Minibinder recognition of Ribonuclease R

The target was Ribonuclease R from Gammaproteobacteria, possibly a single domain of it: MSKDPFQEREAEKYENPIPSREFILAHLEKREKPASREELAAEMNIQGDEQLEALRRRLRAMERDGQLVFTRRQCYVLPERLDLLAR

The starting design was a 94-residue minibinder: ENEDEDEDVNENEISYRTLIRIIEFFLRRNVPNRRARRIILRQARRALGDPRRYSRRVLRFILRFVYRRARARVRGRRRAAAEARIERIARLLV

Folding the sequences together gives this model.
């Protein structure tokens, strides 16, 4: 399991932290395919109602900020990957 | 806006920043001239109006709008491929 280099920053903000935005982006960079919230949670070992809700909020905030694209199949993908996926 | 602040987001909507990022990546791959990319991006921003959330149908419309303005700057033999990619991106997101 990859270690989040920003884990200390997250722990300072949250009692039960989830992976940082930077870690999530790096994770999606390594994936070939779009990932659902559930797939991301499983792959990053995120468990617990609070942590899962925090992930939902973080993913939505990342989409709001232009870091992720949410597809019609309810998956997240990096914006730079859309052209490649559309081949 | 605050990092991670929760928003009630309709899954059938897409943010202004996401639309702009999609347009920027398309232009970077298909329009080599930086000044031309800036002009087309400015035209797309004007067409979108004030930043807000948009229905996903707006995505299809704005991508076609951008393609029509970029078309002359896409090499002729690549135009059909670029247009097909715009339509496939729309299918993934709309």
């Amino acid at each position: 399991m990859s270690k989040d280099p920003f884990q200390e920053r997250e722990a300072e903000k949250y009692e039960n932290p989830i992976p940082s935005r930077e870690f999530i982006l790096a994770h999606l960079e390594k994936r070939e395919k779009p990932a659902s919230r559930e797939e991301l949670a499983a792959e990053m070992n995120i468990q617990g109602d609070e942590q899962l809700e925090a992930l939902r909020r973080r993913l939505r905030a990342m989409e709001r900020d232009g870091q992720l694209v949410f597809t019609r199949r309810q998956c997240y993908v990096l914006p730079e990957r859309l052209d490649l996926l559309a081949r | 806006e605050n990092e991670d602040e929760d928003e009630d987001v309709n899954e059938n909507e897409i943010s202004y920043r996401t639309l702009i990022r999609i347009i920027e990546f398309f232009l970077r791959r298909n329009v080599p001239n930086r000044r031309a990319r800036r002009i087309i991006l400015r035209q797309a921003r004007r067409a979108l109006g004030d930043p807000r959330r948009y229905s996903r149908r707006v995505l299809r419309f704005i991508l076609r709008f951008v393609y029509r303005r970029a078309r002359a700057r896409v090499r002729g033999r690549r135009r059909a491929a670029a247009e097909a990619r715009i339509e496939r991106i729309a299918r993934l997101l709309v």

All structures and binding outcomes described here were predicted by computer, and none was measured.

1. The first design, D6N+I89V, scored below the starting sequence. In the starting binder, loop residue D6 formed salt bridges with target R56 and R57, and I89 in helix 4 rested against target L82. The mutations removed a charge from the first site and a methyl group from the second. The variant could not be placed reliably on the target, and the effects of the two changes could not be separated.

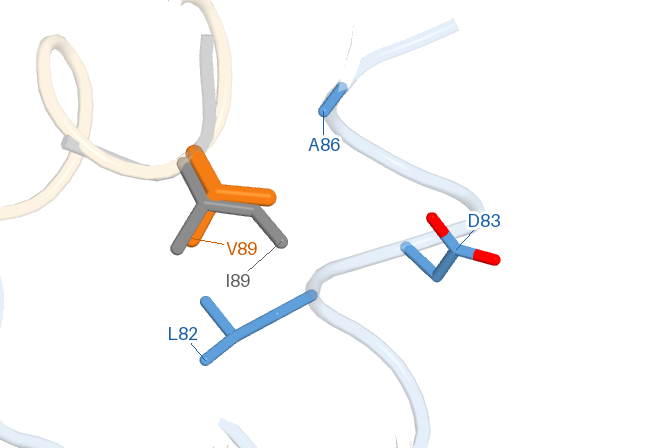
I89V beside target L82, D83 and A86, with the old side chain in gray, the new one in orange and target residues in blue. Only one of the repeated predictions is pictured each time, with dashes for its possible hydrogen bonds; some don't hold up in repeat predictions, and the text doesn't count them.

2. L92A greatly improved predicted binding and became the current lead. In binder helix 4, the leucine had leaned on target L85 while its backbone hydrogen-bonded to that of target R72. Alanine kept the hydrogen bond and gave up the L85 contact, and binder R88 lost a hydrogen bond to the backbone of target A86. The contacts alone did not explain the gain, although a smaller side chain may have let the helix end settle more comfortably.

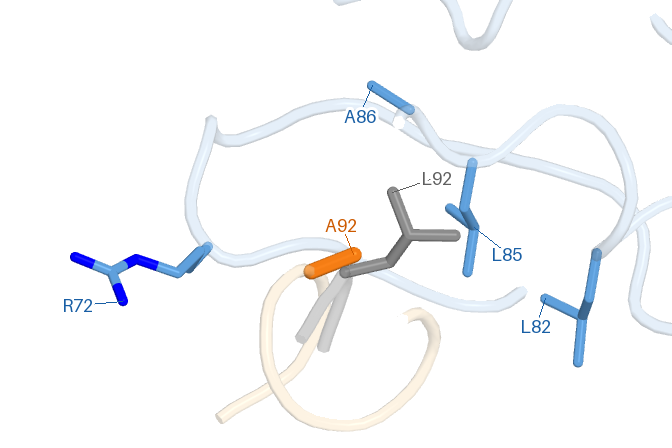
L92A with target R72, L82, L85 and A86.

3. With R91S, predicted binding was essentially unchanged, and the mutation was not kept. The arginine, also in helix 4, had only grazed target R72 and R87, and serine remained at the fringe of R72. Neither length nor charge appeared to matter much at this peripheral position.

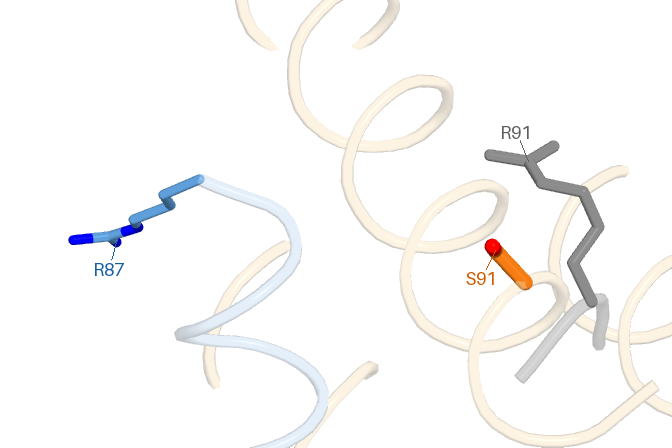
R91S near target R87.

4. T18A scored above the current lead and replaced it. The threonine in binder helix 1 had hydrogen-bonded to the backbone of target E63 and pressed against V69. Alanine made only glancing contact with target E63, G66 and L68. Because the design improved despite giving up a hydrogen bond, the likely explanation was that space was tight here and a branched side chain cost more than it contributed.

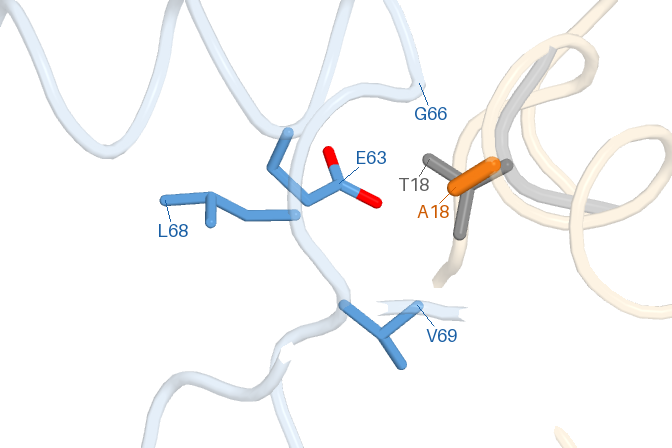
T18A facing target E63, G66, L68 and V69.

5. Predicted binding was sharply reduced by I89A. The isoleucine in helix 4 had lain against target L82 and D83, and with alanine in its place the binder had no dependable docked position. Together with the first design, which also shortened this residue, the result suggested that a substantial hydrophobic side chain was needed to cover L82. The current lead was retained.

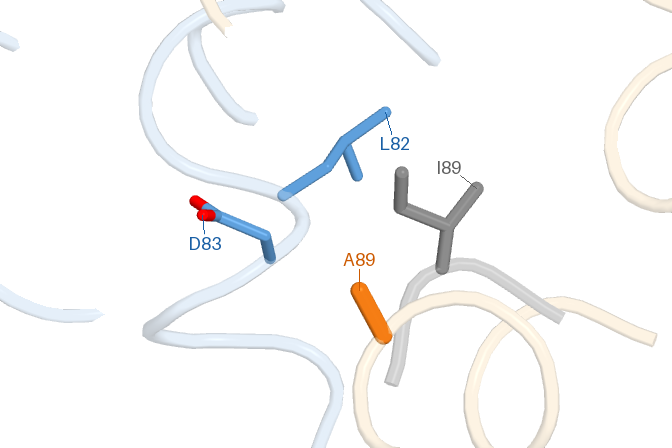
I89A opposite target L82 and D83.

6. D4E scored about level with the current lead and was not adopted. In the binder's N-terminal loop, the aspartate had touched and hydrogen-bonded to target Y14. The longer glutamate instead formed salt bridges with target R21 and R58 and lay against R58 and A61, while binder E3 lost its own salt bridge to target R21. Neighboring acids seemed to be trading partners on a basic surface with little net benefit.

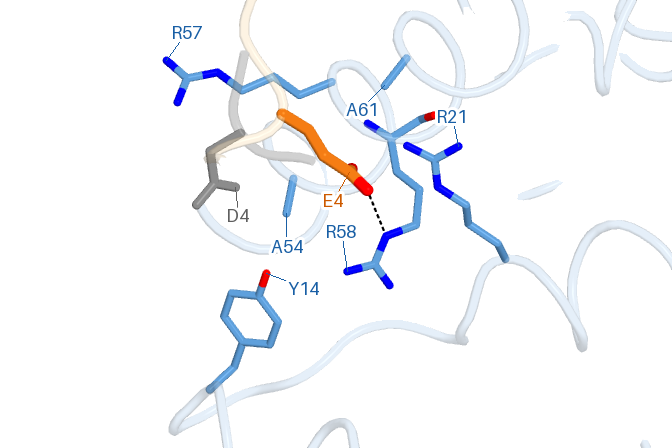
D4E among target Y14, R21, A54, R57, R58 and A61.

7. R17D fell far below the current lead. The arginine in binder helix 1 had rested on target D65 and formed a salt bridge with it. After the charge reversal, no reliable arrangement of the complex was found. Aspartate would have exchanged an attraction for a repulsion, which suggested that this ion pair helped to position the helix.

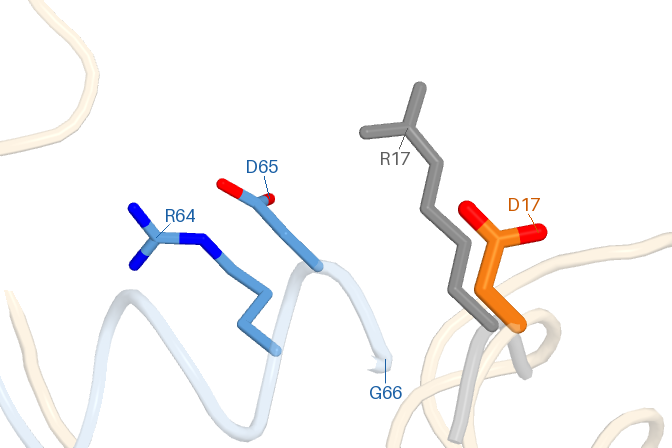
R17D alongside target R64, D65 and G66.

8. E11F strongly reduced predicted binding. The glutamate in the binder's N-terminal loop had lain against target F70, and phenylalanine contacted both F70 and R72. Elsewhere, binder D8 gained a salt bridge with target R56, binder R56 a hydrogen bond to the backbone of target F70, and binder L93 a contact with target V69. These additions did not account for the loss. A polar, acidic residue may simply have suited this arginine-flanked site better than a ring.

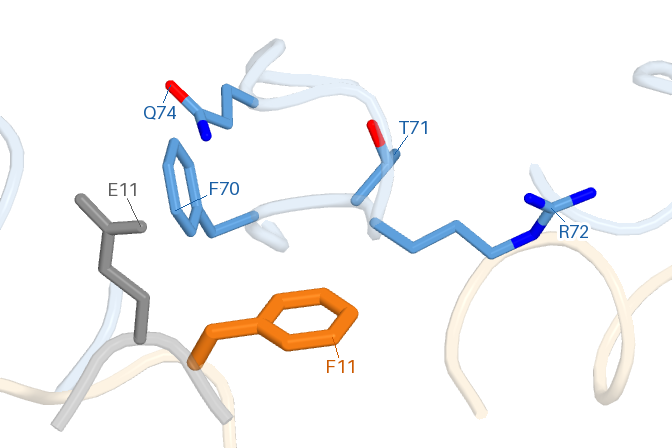
E11F with target F70, T71, R72 and Q74.

9. The A18I design scored far below the current lead. Where alanine had only skimmed the target, isoleucine pressed on target G66 and V69. Binder L93 gained contacts with target V69 and T71, but binder S15 lost its hydrogen bonds to target E63, and binder E3 its salt bridge to target R58. The extra bulk probably displaced the start of helix 1, in keeping with the earlier preference for alanine over threonine.

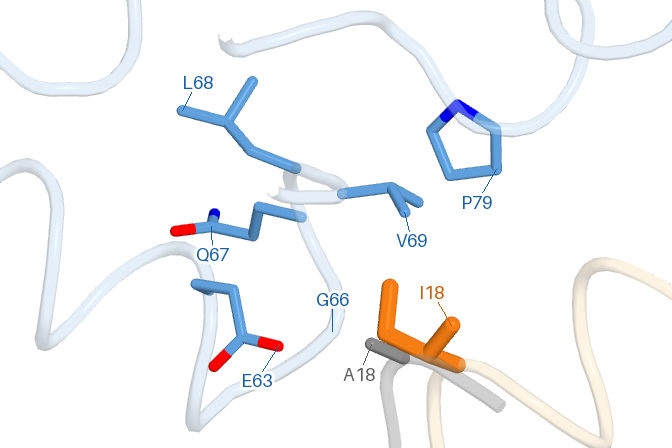
A18I against target E63, G66, Q67, L68, V69 and P79.

10. A92F also brought a large reduction in predicted binding. The ring lay against target T71, L82 and L85, but the backbone hydrogen bond that alanine had made with target R72 disappeared. Binder R29 and R88 also lost hydrogen bonds to the backbones of target E80 and D83, respectively. Since both leucine and phenylalanine did much worse than alanine, this position appeared to favor a close approach of the main chain over added hydrophobic surface.

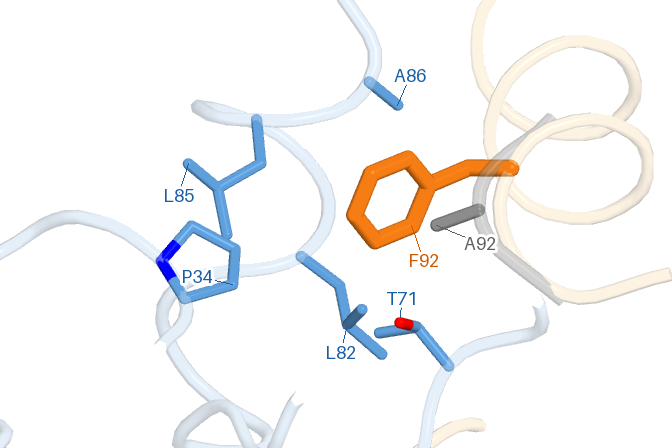
A92F amid target P34, T71, L82, L85 and A86.

11. R53H scored below the current lead and was set aside. From a binder loop, the arginine had reached target E63 to form a salt bridge. Histidine, shorter and mostly uncharged at neutral pH, merely brushed target R64. Binder D4 picked up salt bridges with target R21 and R58 as binder E3 lost its link to R58, but the missing ion pair with E63 was the more likely cause of the decline.

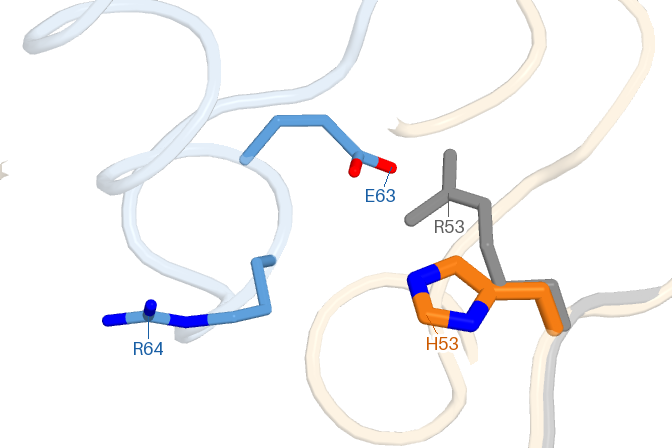
R53H near target E63 and R64.

12. E11D+F25V improved predicted binding, and both mutations were carried into the new lead. At binder position 11, aspartate preserved the negative charge and the contact with target F70. In helix 1, F25 had covered target P79 and E80, whereas valine touched only E80. A smaller residue may have fitted better against this short target helix, but this design alone could not show which mutation was responsible.

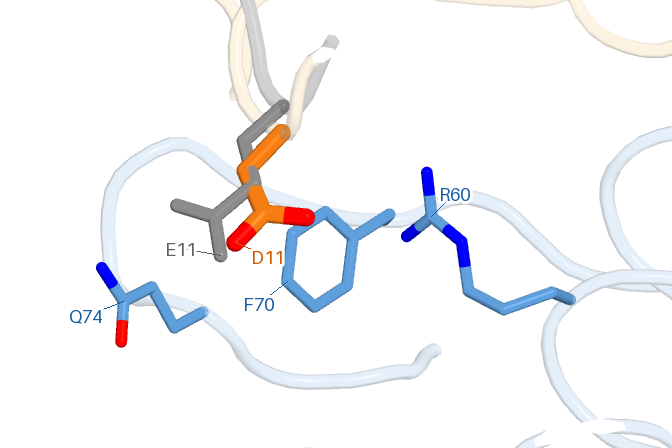
E11D with target R60, F70 and Q74.

13. Predicted binding dropped steeply with N12D+R53G. Binder N12 had hydrogen-bonded to target R72, and binder R53 had paired with target E63 despite lying near the positively charged target R60. Neither replacement held a lasting contact, even though aspartate might have been expected to attract R72. Binder D11 also came away from target F70. The result agreed with that of R53H, although the loss could not be divided between the two loop mutations.

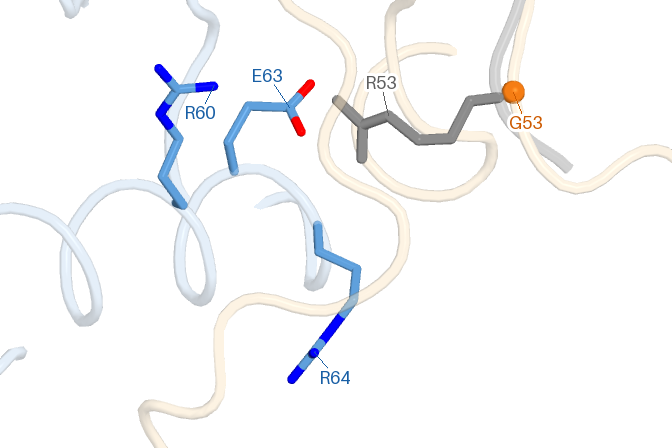
R53G beside target R60, E63 and R64.

14. E1R+R29N scored below the current lead. The binder's terminal glutamate had made only faint contact with target R21, and arginine found no stable partner. In helix 1, R29 had formed a salt bridge with target D83 and a hydrogen bond to the backbone of E80, and asparagine kept neither. Binder R88 and I89 also lost contact with target D83. Loosening around D83 was a plausible cause, but a positive charge in the acidic tail could also have contributed.

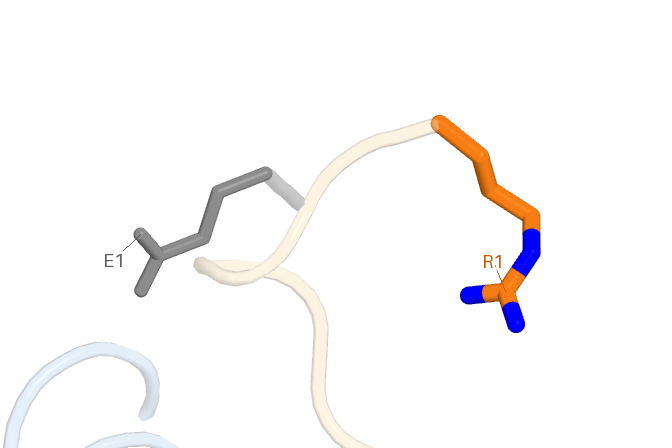
E1R, with the old binder laid onto the new pose and no target residue close enough to be drawn.

15. The reversion D11E left predicted binding about the same, so the current lead kept its aspartate. That residue lay against target F70, while glutamate only lightly touched target R60 and F70. Either acid evidently served. Because this design retained V25 and matched the lead without D11, it pointed to F25V as the main source of the gain in design 12.

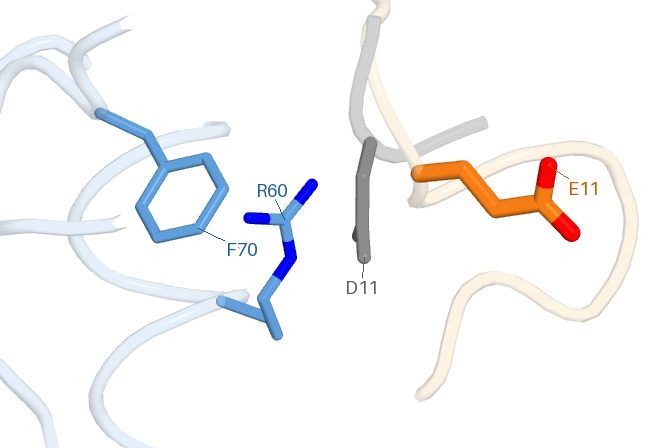
D11E next to target R60 and F70.

16. R17E+A18V scored far below the current lead. Glutamate still touched target D65 but could not form the arginine's salt bridge, and valine pressed on target E63 and V69 where alanine had made little contact. Binder D6 also lost its interactions with target R56 and R57. Both mutations resembled earlier unfavorable ones, a charge reversal at position 17 and added bulk at position 18, so either or both could have been responsible.

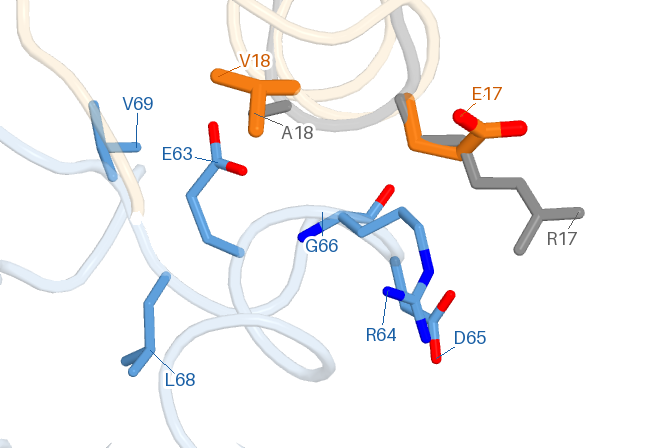
R17E+A18V with target E63, R64, D65, G66, L68 and V69.

17. E5Q+I14E greatly reduced predicted binding. In the binder's N-terminal loop, E5 had been in marginal contact with target R64, and I14 with target E63. The variant had no well-defined placement on the target, which such slight contacts did little to explain. A new acid near E63 may have been repelled, or the loop may have changed shape, but neither mutation was tested alone.

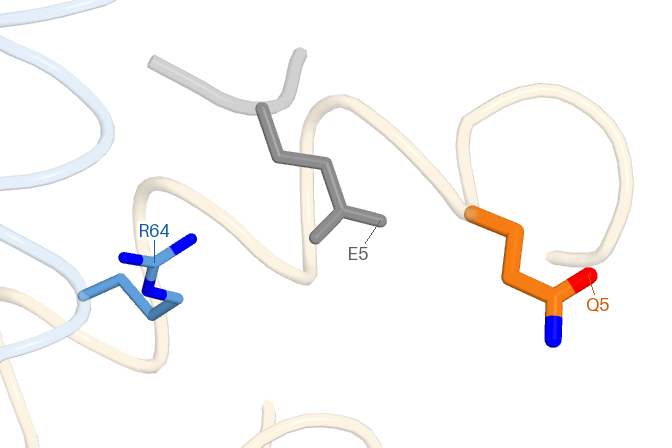
E5Q near target R64, with the variant laid onto the earlier design's pose.

The best design overall was design 12, which carried E11D+T18A+F25V+L92A. It scored far above the starting sequence and had a confidently predicted interface.

Its sequence was: ENEDEDEDVNDNEISYRALIRIIEVFLRRNVPNRRARRIILRQARRALGDPRRYSRRVLRFILRFVYRRARARVRGRRRAAAEARIERIARALV

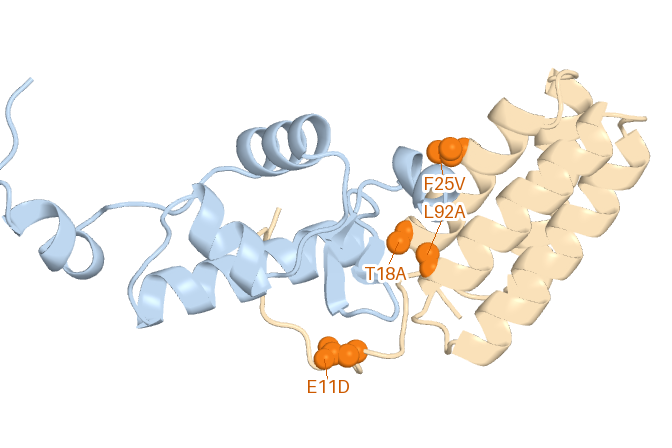
The whole final complex, with the target in pale blue, the binder in pale orange and the side chains that differ from the start as orange spheres.

The predictions favored a binder that matched the target's charges patch by patch. Arginines at binder positions 17 and 53 paired with target D65 and E63, and those at 29 and 85 with D83, although position 85 was never varied. The binder's acidic E3, D4, D6 and E7 faced the basic surface of target R21, R56, R58 and R64. Either aspartate or glutamate suited binder position 11, beside target F70. The hydrophobic center was target L82, where the full isoleucine side chain at binder position 89 was preferred, accompanied by the untested I22 and L93.

Around these anchors, the predictions favored small residues: alanine at binder positions 18 and 92, and probably valine over phenylalanine at 25. The alanines were compatible with hydrogen bonds from binder S15 to target E63 and from the backbone of binder residue 92 to target R72, which binder N12 and V94 also engaged. The changes to avoid were bulk at 18 or 92, an aromatic ring at 11, truncation at 89, and removal or reversal of the positive charges facing the target's acids. On this surface, additional contact was no guarantee of better predicted binding.